# Substitutions in a nanobody against a clostridial MmcQ/YjbR protein

The target is a DNA-binding protein of the MmcQ/YjbR family from Clostridia, possibly a single domain of it.

Target sequence: MNRQNVIEYIKGEFGVSEEHLWMSYPDYIVFRNGRNKKWFAVVMDVEKQKLGLNGTDRVDVINLKCDPMFIGSLRLNNGYLPAYHMSKDKWISVLLDGTVPENEIKDLIHFSYELIDKKR

The binder is a nanobody of 121 residues, numbered sequentially along the chain rather than by an antibody scheme.

Starting sequence: QVQLVESGGGSVQAGGSLRLSCAASGVTDNIRLMGWFRQAPGKQREFVAAIFVSTGKTYYADSVKGRFTITRDNAKNTMYLQMDSLKPEDTAVYYCNAFALIRRGSGEYYWGQGTQVTVSS

The predicted pose of the binder on its target:
């Protein structure tokens, strides 16, 4: 699942619009729950070195909220990383380069959305 | 609505094996993720293993990798945890967990009531 696919999926599935909140990073996108305004997904392009990966090129990632007990296991696996720019105990970074299966990414997006929606 | 029922817990000696089952019933068509958590006396609940229903991909806590195997029988809506080379530190109540999509843009988490596993040295 690539950047464009994940953006289209989130917009269609949750009926939300992308927000651009950083002038210095125009390609960074935030998605919020429309009811409580909490963030559930952040899409970024990041230099591989800043993620601890080999290479000098950039890779697309999505940050998703995740159960702290599950984060520790996920980030031991290929395609999952400690959250970039966000709380590492509540968020995880997922590579959008095909490493993680599309249906897993979709399920984790729903997981993130539901975690922020629990307290309405 | 989904109901989860664990079974297969019991007592075994260190080095032994157990197989846990988690039967899912009710509205099970939209279960996306299933897993096992455990809680030892006086400790916080910890993640053990998970399986993504659509891909069959499995994920394990570092403490159980190579010893535990999670599987799922889609036809029976039943998840299993094969626990080999058991250690006293594996002693805990083991909980089955599932995440299901209820409708577009909405999901729900379900928990079983737990099954006791006791490993004697």
């Amino acid at each position: 699942m690539n950047r464009q696919n994940v953006i289209e999926y989130i917009k269609g599935e949750f009926g939300v619009s992308e927000e651009h909140l950083w002038m210095s990073y125009p390609d960074y996108i935030v998605f919020r729950n429309g009811r409580n305004k909490k963030w559930f997904a952040v899409v970024m392009d990041v230099e591989k070195q800043k993620l601890g990966l080999n290479g000098t090129d950039r890779v697309d990632v999505i940050n998703l909220k995740c159960d702290p007990m599950f984060i520790g296991s996920l980030r031991l696996n290929n395609g999952y990383l400690p959250a970039y720019h966000m709380s590492k105990d509540k968020w995880i970074s997922v590579l959008l380069d095909g490493t993680v299966p599309e249906n897993e990414i979709k399920d984790l997006i729903h997981f993130s959305y539901e975690l922020i929606d629990k307290k309405r | 609505q989904v109901q989860l029922v664990e079974s297969g817990g019991g007592s075994v000696q260190a080095g032994g094996s157990l197989r846990l089952s988690c039967a899912a019933s009710g509205v099970t068509d939209n279960i996306r993720l299933m897993g096992w958590f455990r809680q030892a006396p006086g400790k916080q609940r910890e993640f053990v293993a998970a399986i993504f229903v659509s891909t069959g991909k499995t994920y394990y806590a570092d403490s159980v990798k190579g010893r535990f195997t999670i599987t799922r029988d889609n036809a029976k809506n039943t998840m299993y945890l094969q626990m080999d080379s058991l250690k006293p530190e594996d002693t805990a109540v083991y909980y089955c967990n599932a995440f299901a999509l209820i409708r577009r843009g909405s999901g729900e988490y379900y928990w079983g009531q737990g099954t006791q596993v006791t490993v004697s040295s």

The site centers on a target helix that presents acidic Glu104, Asp107 and Glu114 alongside Leu108, His110 and Phe111. Nearby lie Glu13 and a largely hydrophobic patch of Met69, Phe70 and Leu74.

All structures and binding outcomes here come from computation, not measurement. Each step alters the best design so far, called the parent, and is compared with it.

1. Are Ala50 to Leu in CDR2 and Arg104 to Pro in CDR3 together likely to make the binder stickier toward the target? Yes, likely stickier, and both carry forward. Ala50 rests on target Phe70, whereas Leu50 has no consistent partner in this model. Arg104 forms a salt bridge with target Glu13 and a hydrogen bond to the Gly12 backbone; proline trades these for packing against Glu13, Phe14 and His110. Elsewhere, binder Ser54 gains a hydrogen bond to target Asp107, and binder Lys57 loses its salt bridge to target Glu104. Neither substitution can be credited alone.

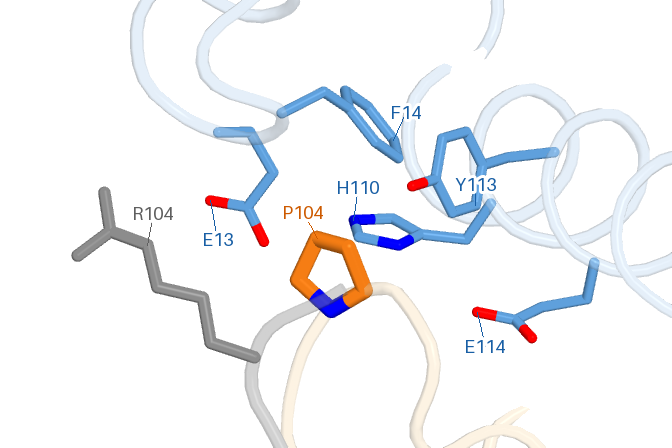
Arg104 to Pro near target Glu13, Phe14 and His110, with the old binder laid onto the new pose; the old side chain is gray, the new one orange and the target's residues blue. Here and below, any dashes link polar atoms that lie close in one sampled model; a bond that most other predictions lack is treated as absent in the text.

2. In which direction does Ser106 to Thr, in CDR3, shift affinity? Downward; affinity likely drops, so the parent stays. Both residues only graze target Glu114. However, binder Pro104 leaves target Phe14 and His110, and binder Gly105 loses a backbone hydrogen bond to Glu114. Threonine's branched side chain may disturb the loop, at a cost that the restored Lys57 salt bridge does not repay.

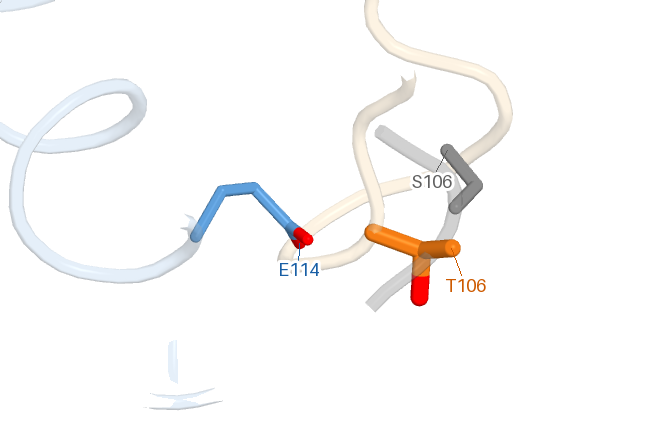
Ser106 to Thr, with target Glu114.

3. Is the interaction likely to be reinforced by Lys57 to Asn, in CDR2? Yes, likely reinforced, and this becomes the parent. Lysine lies against target Pro101 and Glu104, without a salt bridge. Asparagine gives up Pro101 but stays against Glu104 and hydrogen-bonds to it. A short, well-placed amide may serve this carboxylate better than a long, mobile charged chain.

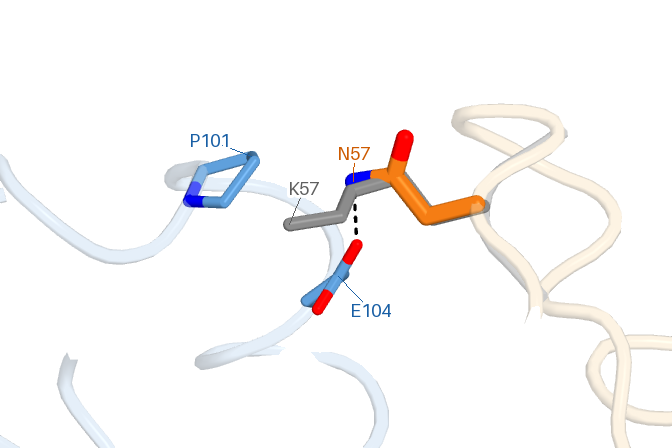
Lys57 to Asn, with target Pro101 and Glu104.

4. What is the likely effect of Phe52 to Ile in CDR2 together with Pro104 to Met in CDR3? Likely a large loss in binding, and the pair is dropped. In the parent, Phe52 covers target Glu104, Asp107 and Leu108, while Pro104 meets target Glu13, Phe14, His110 and Tyr113. The variant cannot be placed reliably on the target, so its contacts are unknown and either substitution could be responsible.

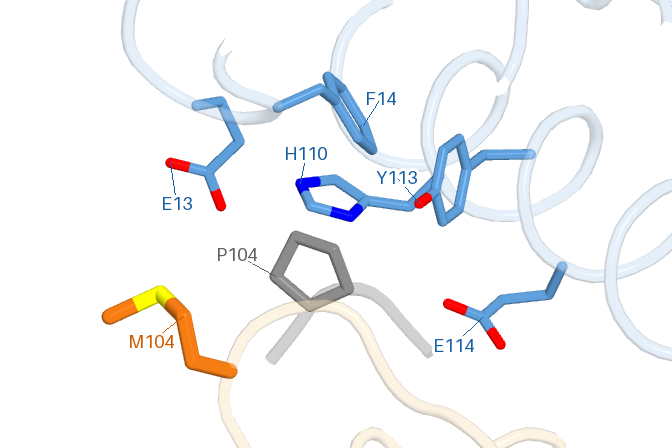
Pro104 to Met, laid onto the earlier design's pose, near target Glu13, Phe14, His110 and Tyr113.

5. Would Gly107 to Ala, in CDR3, tighten or loosen the grip? It is predicted to loosen it, so glycine stays. Gly107 makes backbone hydrogen bonds to target Glu114 and Lys118, while alanine merely leans on Glu114. Binder Leu101 also loses target Glu114, and binder Pro104 loses target Tyr113. The loop may need glycine's backbone freedom to settle here.

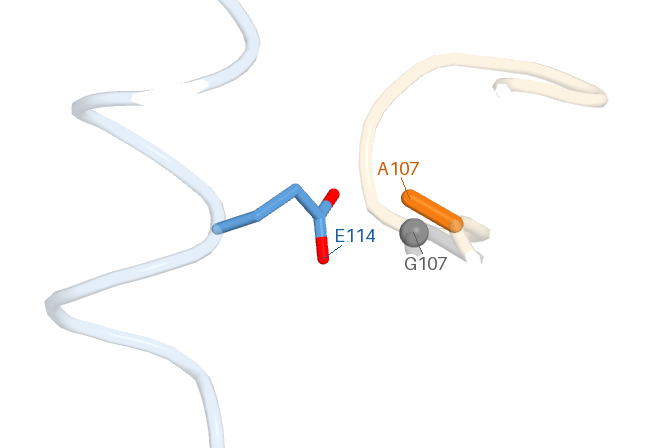
Gly107 to Ala, with target Glu114.

6. What is the net effect of Phe52 to Gln plus Thr55 to Glu, both in CDR2? A large net loss in predicted binding, leaving the parent in place. The parent's Thr55 touches target Pro101 and hydrogen-bonds to target Glu104, which Phe52 also contacts. No trustworthy pose emerges for the variant. Removing the ring and adding negative charge beside an acidic surface are both plausible causes, and this step cannot separate them.

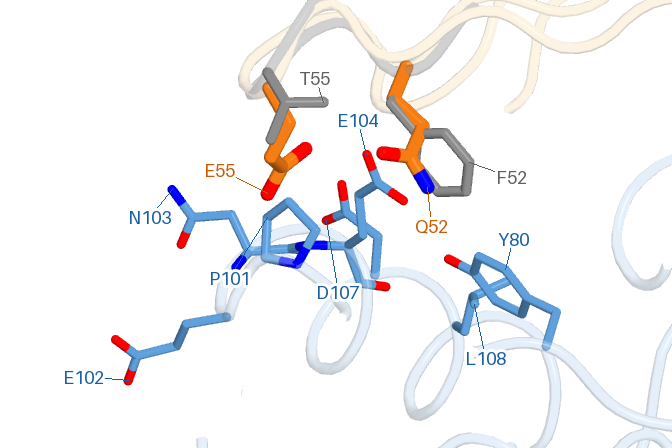
Phe52 to Gln and Thr55 to Glu, laid onto the earlier design's pose, near target Pro101, Glu104, Asp107 and Leu108.

7. Is Gly107 to Leu likely to make the binder stickier? No, likely far less sticky, and it is discarded. Leucine reaches target Phe111 and Glu114 and keeps the backbone bond to Lys118, though not the one to Glu114. New packing appears elsewhere too, but binder Phe99 loses target Phe111 and binder Phe52 loses target Asp107. The added bulk seems to shift the binder away from better contacts.

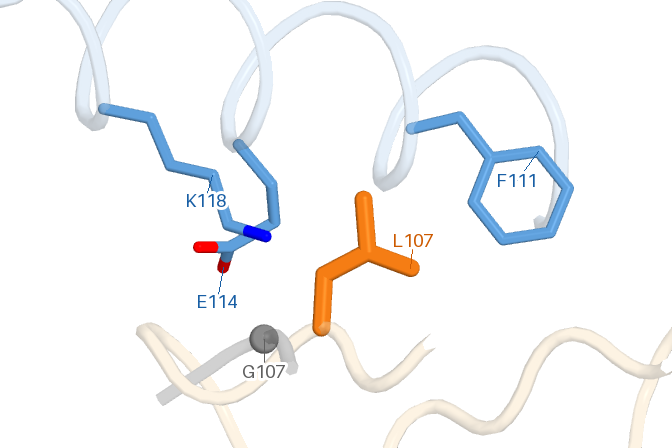
Gly107 to Leu, with target Phe111, Glu114 and Lys118.

8. Which way does Tyr109 to Arg, in CDR3, move affinity? Upward; affinity likely rises, and arginine joins the parent. Tyrosine sits against target Phe111. Arginine preserves that contact and adds a salt bridge to target Asp67. Its long chain can lie along an aromatic ring while its charged tip reaches a carboxylate, which probably accounts for the gain.

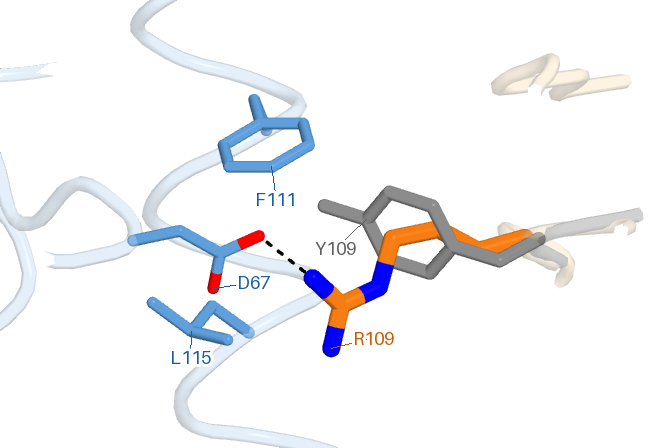
Tyr109 to Arg, with target Asp67, Phe111 and Leu115.

9. Is the interaction likely to be reinforced by Tyr59 to Trp, in CDR2? No, likely undermined, so tyrosine remains. Both rings contact target Leu74, Asn77 and Tyr80, but only tyrosine touches and hydrogen-bonds to target Glu104. Some CDR3 packing also disappears. The larger ring apparently cannot make up for the missing hydroxyl.

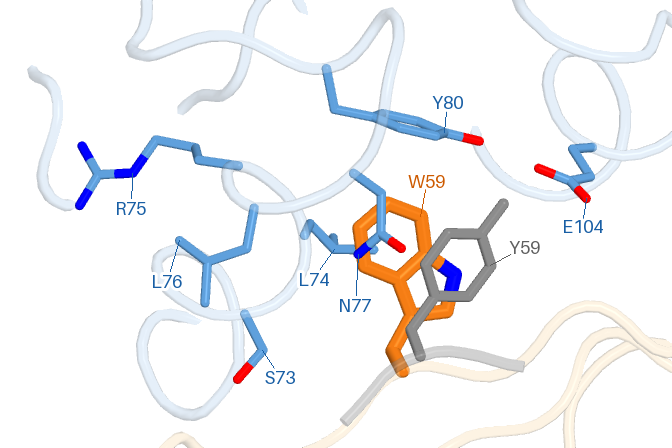
Tyr59 to Trp, with target Leu74, Asn77, Tyr80 and Glu104.

10. What is the likely effect of Phe52 to Ala? Likely a large loss in binding, and the parent is kept. A methyl group replaces the ring that spans target Glu104, Asp107 and Leu108, and the modelled complex no longer has a dependable arrangement. Because this substitution stands alone, it points to Phe52 as an anchor. Losing that ring might also suffice to explain steps 4 and 6.

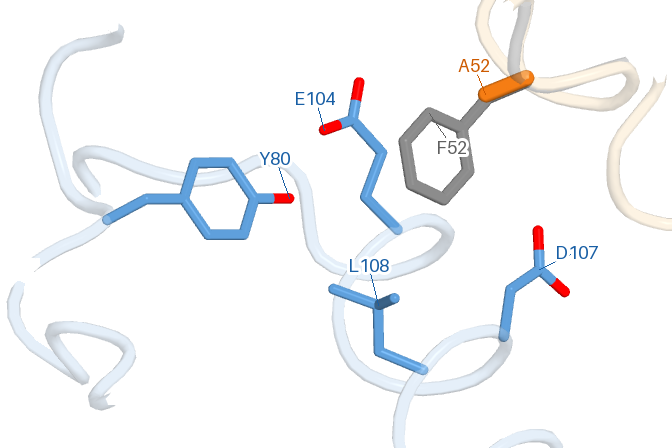
Phe52 to Ala, laid onto the earlier design's pose, near target Glu104, Asp107 and Leu108.

11. Would Gly107 to Pro tighten or loosen the grip? It is expected to loosen it greatly, and it is set aside. Proline presses on target Glu114, but glycine's backbone bonds to Glu114 and Lys118 vanish. Packing by binder Tyr59, Leu101 and Pro104 also thins. Proline has no backbone NH and restricts the chain, a poor match for a position that seems to need flexibility.

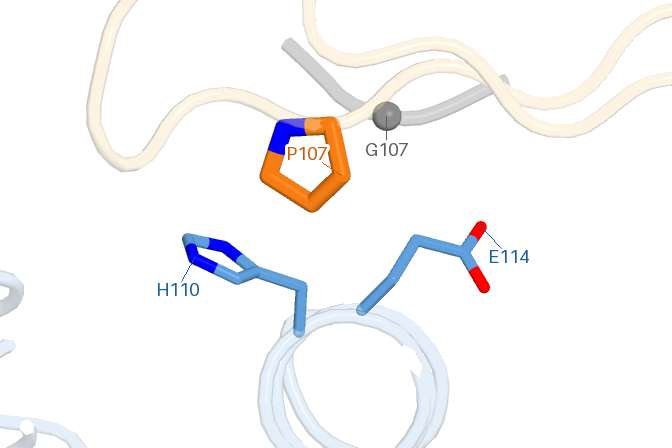
Gly107 to Pro, with target His110 and Glu114.

12. What is the net effect on binding when the parent is given Gly107 to Ser? A large predicted loss, so the parent is unchanged. Serine only brushes target His110 and Glu114 and keeps neither backbone bond. Binder Leu101 slips off target Glu114, and binder Pro104 off target Phe14 and His110. Even a small polar side chain appears to unsettle the loop.

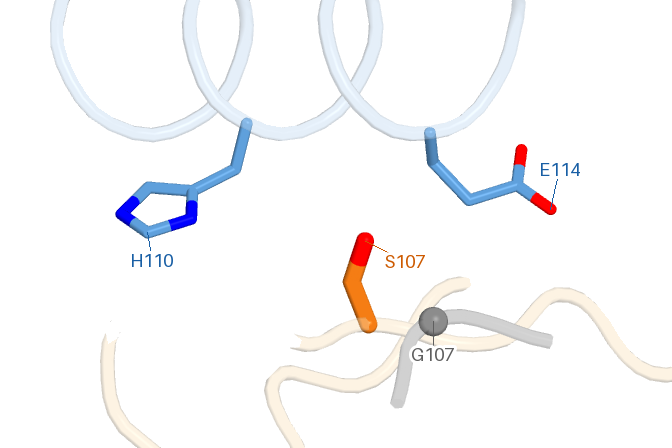
Gly107 to Ser, with target His110 and Glu114.

13. Are Arg32 to Pro in CDR1 and Leu50 to Arg in CDR2 together likely to make the binder stickier? No, likely much less sticky, and neither is kept. In this parent, Arg32 forms a salt bridge with target Asp107, and Leu50 rests on target Phe70. The variant's position on the target is unresolved. Removing the charge pair could be costly, as could putting a charge against a hydrophobic patch, but their shares are unknown.

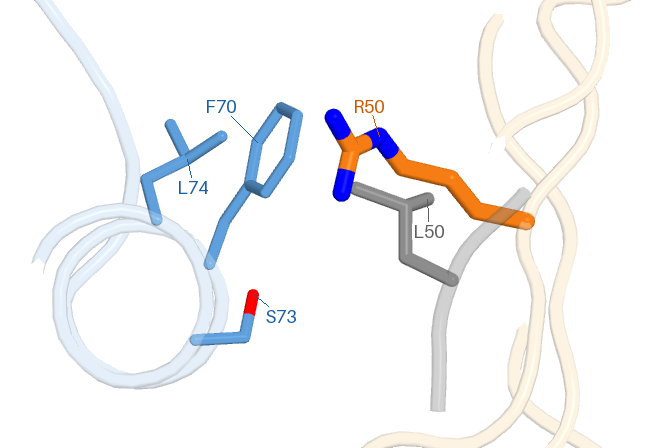
Leu50 to Arg, with target Phe70, Ser73 and Leu74.

14. In which direction does Ser54 to Phe, in CDR2, shift affinity? Downward; affinity likely drops sharply, so serine stays. Ser54 contacts target Asn103 and hydrogen-bonds to target Asp107. Phenylalanine cannot make that bond and hardly reaches Asn103. Although binder Leu33 gains contact with Asp107, binder Thr55 and Leu101 lose packing. This polar spot seems ill suited to a bulky hydrophobic ring.

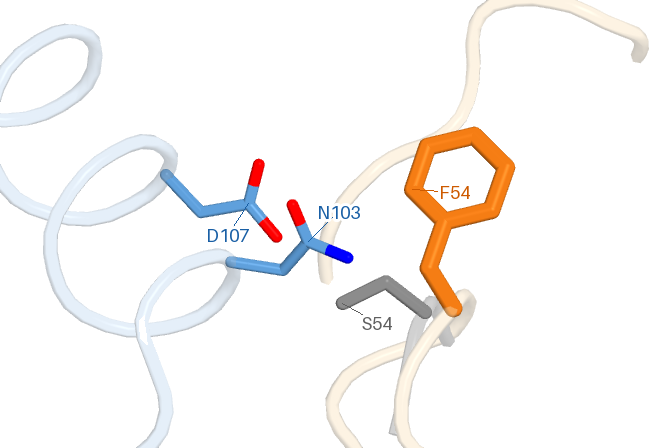
Ser54 to Phe, with target Asn103 and Asp107.

15. Is the interaction likely to be reinforced by Phe52 to Ser? No, likely badly undermined, and the parent stands. Serine hydrogen-bonds to target Asp107 but gives up the ring's packing across Glu104, Asp107 and Leu108. Nearby, binder Ser54 loses target Asn103, and binder Thr55 loses its bond to target Glu104. A polar link appears to be a poor exchange for broad aromatic coverage.

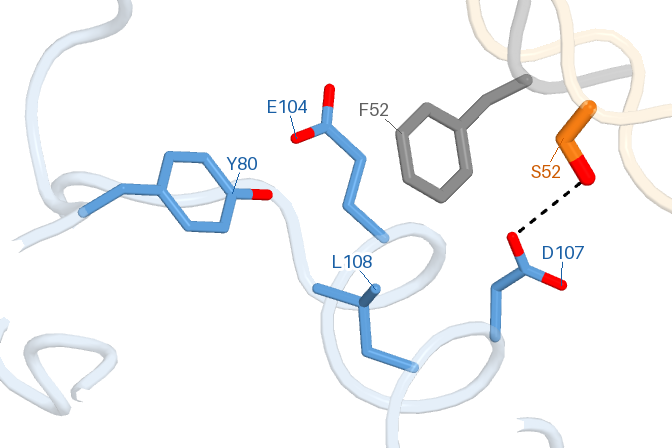
Phe52 to Ser, with target Glu104, Asp107 and Leu108.

16. What is the likely effect of Thr55 to Val, in CDR2? Likely a gain in binding, and valine carries forward. Threonine lies against target Pro101 and Glu104 and hydrogen-bonds to the latter. Valine, similar in shape but without the hydroxyl, only skims Pro101, Asn103 and Glu104. Binder Leu33 gains target Asp107, while binder Ser54, Asn57 and Leu101 lose packing. These contacts do not explain the improvement, though they suggest that threonine's bond is dispensable.

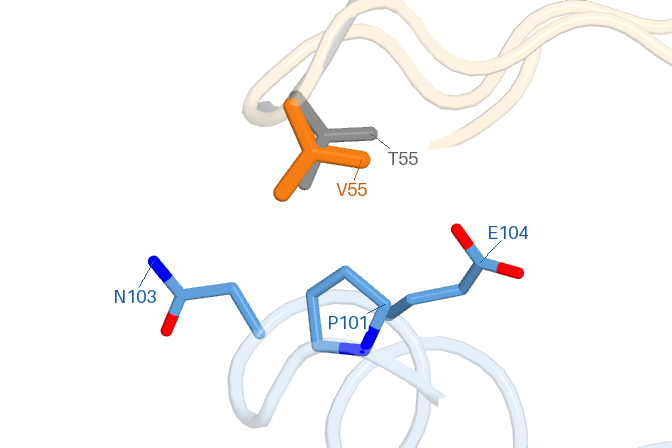
Thr55 to Val, with target Pro101, Asn103 and Glu104.

17. Would Gly107 to Asp tighten or loosen the grip? It likely loosens it greatly, so glycine is retained. In this parent, Gly107 has only a faint contact with target Glu114, whereas aspartate sits against it. Like charges may repel, but neutral replacements also fare worse. The common cause is more plausibly the loss of glycine's small size or flexibility than of any particular bond.

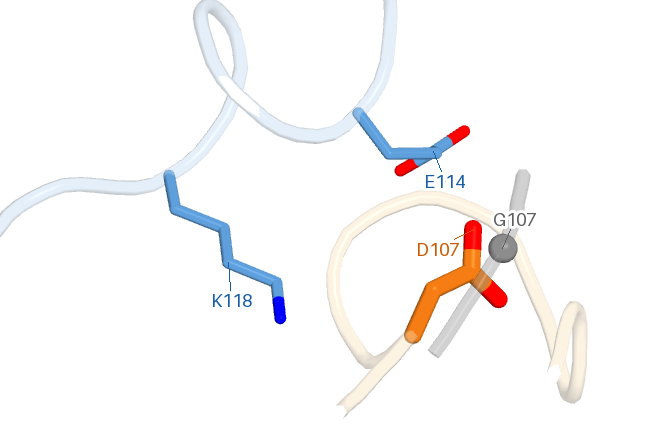
Gly107 to Asp, with target Glu114 and Lys118.

18. What is the net effect of Pro104 to Lys, in CDR3? No clear net effect on predicted binding, so the parent stays. Proline now scarcely meets target Glu13. Lysine lies against Glu13 and hydrogen-bonds to the target's Gly12 backbone, much as the original arginine does, though without a salt bridge. These contacts may be too peripheral to matter, and proline does not seem uniquely suited here.

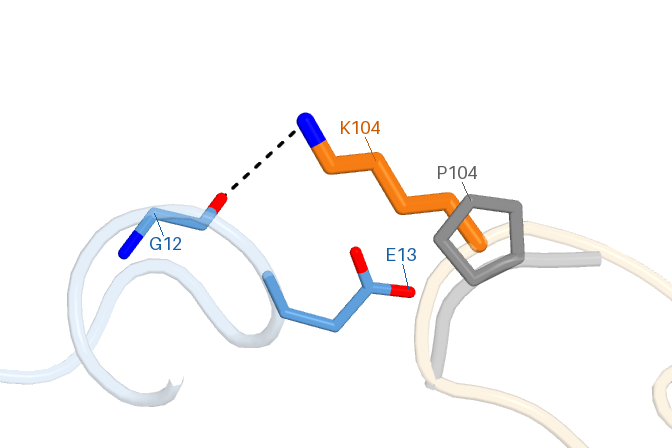
Pro104 to Lys, with target Gly12 and Glu13.

The best design is the one from step 16, carrying Ala50 to Leu, Thr55 to Val, Lys57 to Asn, Arg104 to Pro and Tyr109 to Arg. It is predicted to bind far better than the starting nanobody, with a confidently modelled interface.

Final sequence: QVQLVESGGGSVQAGGSLRLSCAASGVTDNIRLMGWFRQAPGKQREFVALIFVSVGNTYYADSVKGRFTITRDNAKNTMYLQMDSLKPEDTAVYYCNAFALIRPGSGERYWGQGTQVTVSS

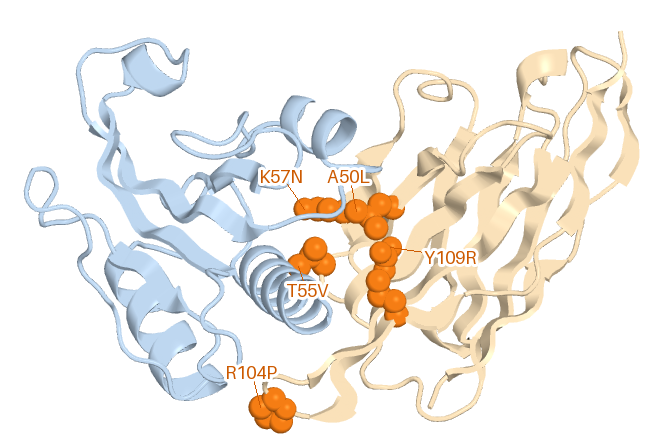
The whole final complex, with the target pale blue, the binder pale orange and the side chains that differ from the start as orange spheres.

For this target, the predictions favor an aromatic anchor with well-placed polar partners around it. Binder Phe52 covers target Glu104, Asp107 and Leu108, while the amide of binder Asn57 and the hydroxyl of binder Tyr59 hydrogen-bond to that same glutamate. Binder Arg109 pairs with target Asp67 while resting on Phe111. Binder Arg32 pairs with target Asp107, though it is never tested alone.

Hydrophobic packing completes the modelled interface, with its individual contributions untested. Binder Phe37, Phe47 and Leu50 cover the target's Met69 and Phe70 patch, and binder Phe99 and Leu101 lie along the helix around target His110.

The predictions also favor glycine at binder position 107, serine at 54 and 106, and valine over threonine at 55, while position 104 accepts proline or lysine. They weigh against shrinking Phe52, replacing Tyr59 with tryptophan, putting a large ring at binder position 54, or adding any of the tested side chains at binder position 107, even one that makes new contacts.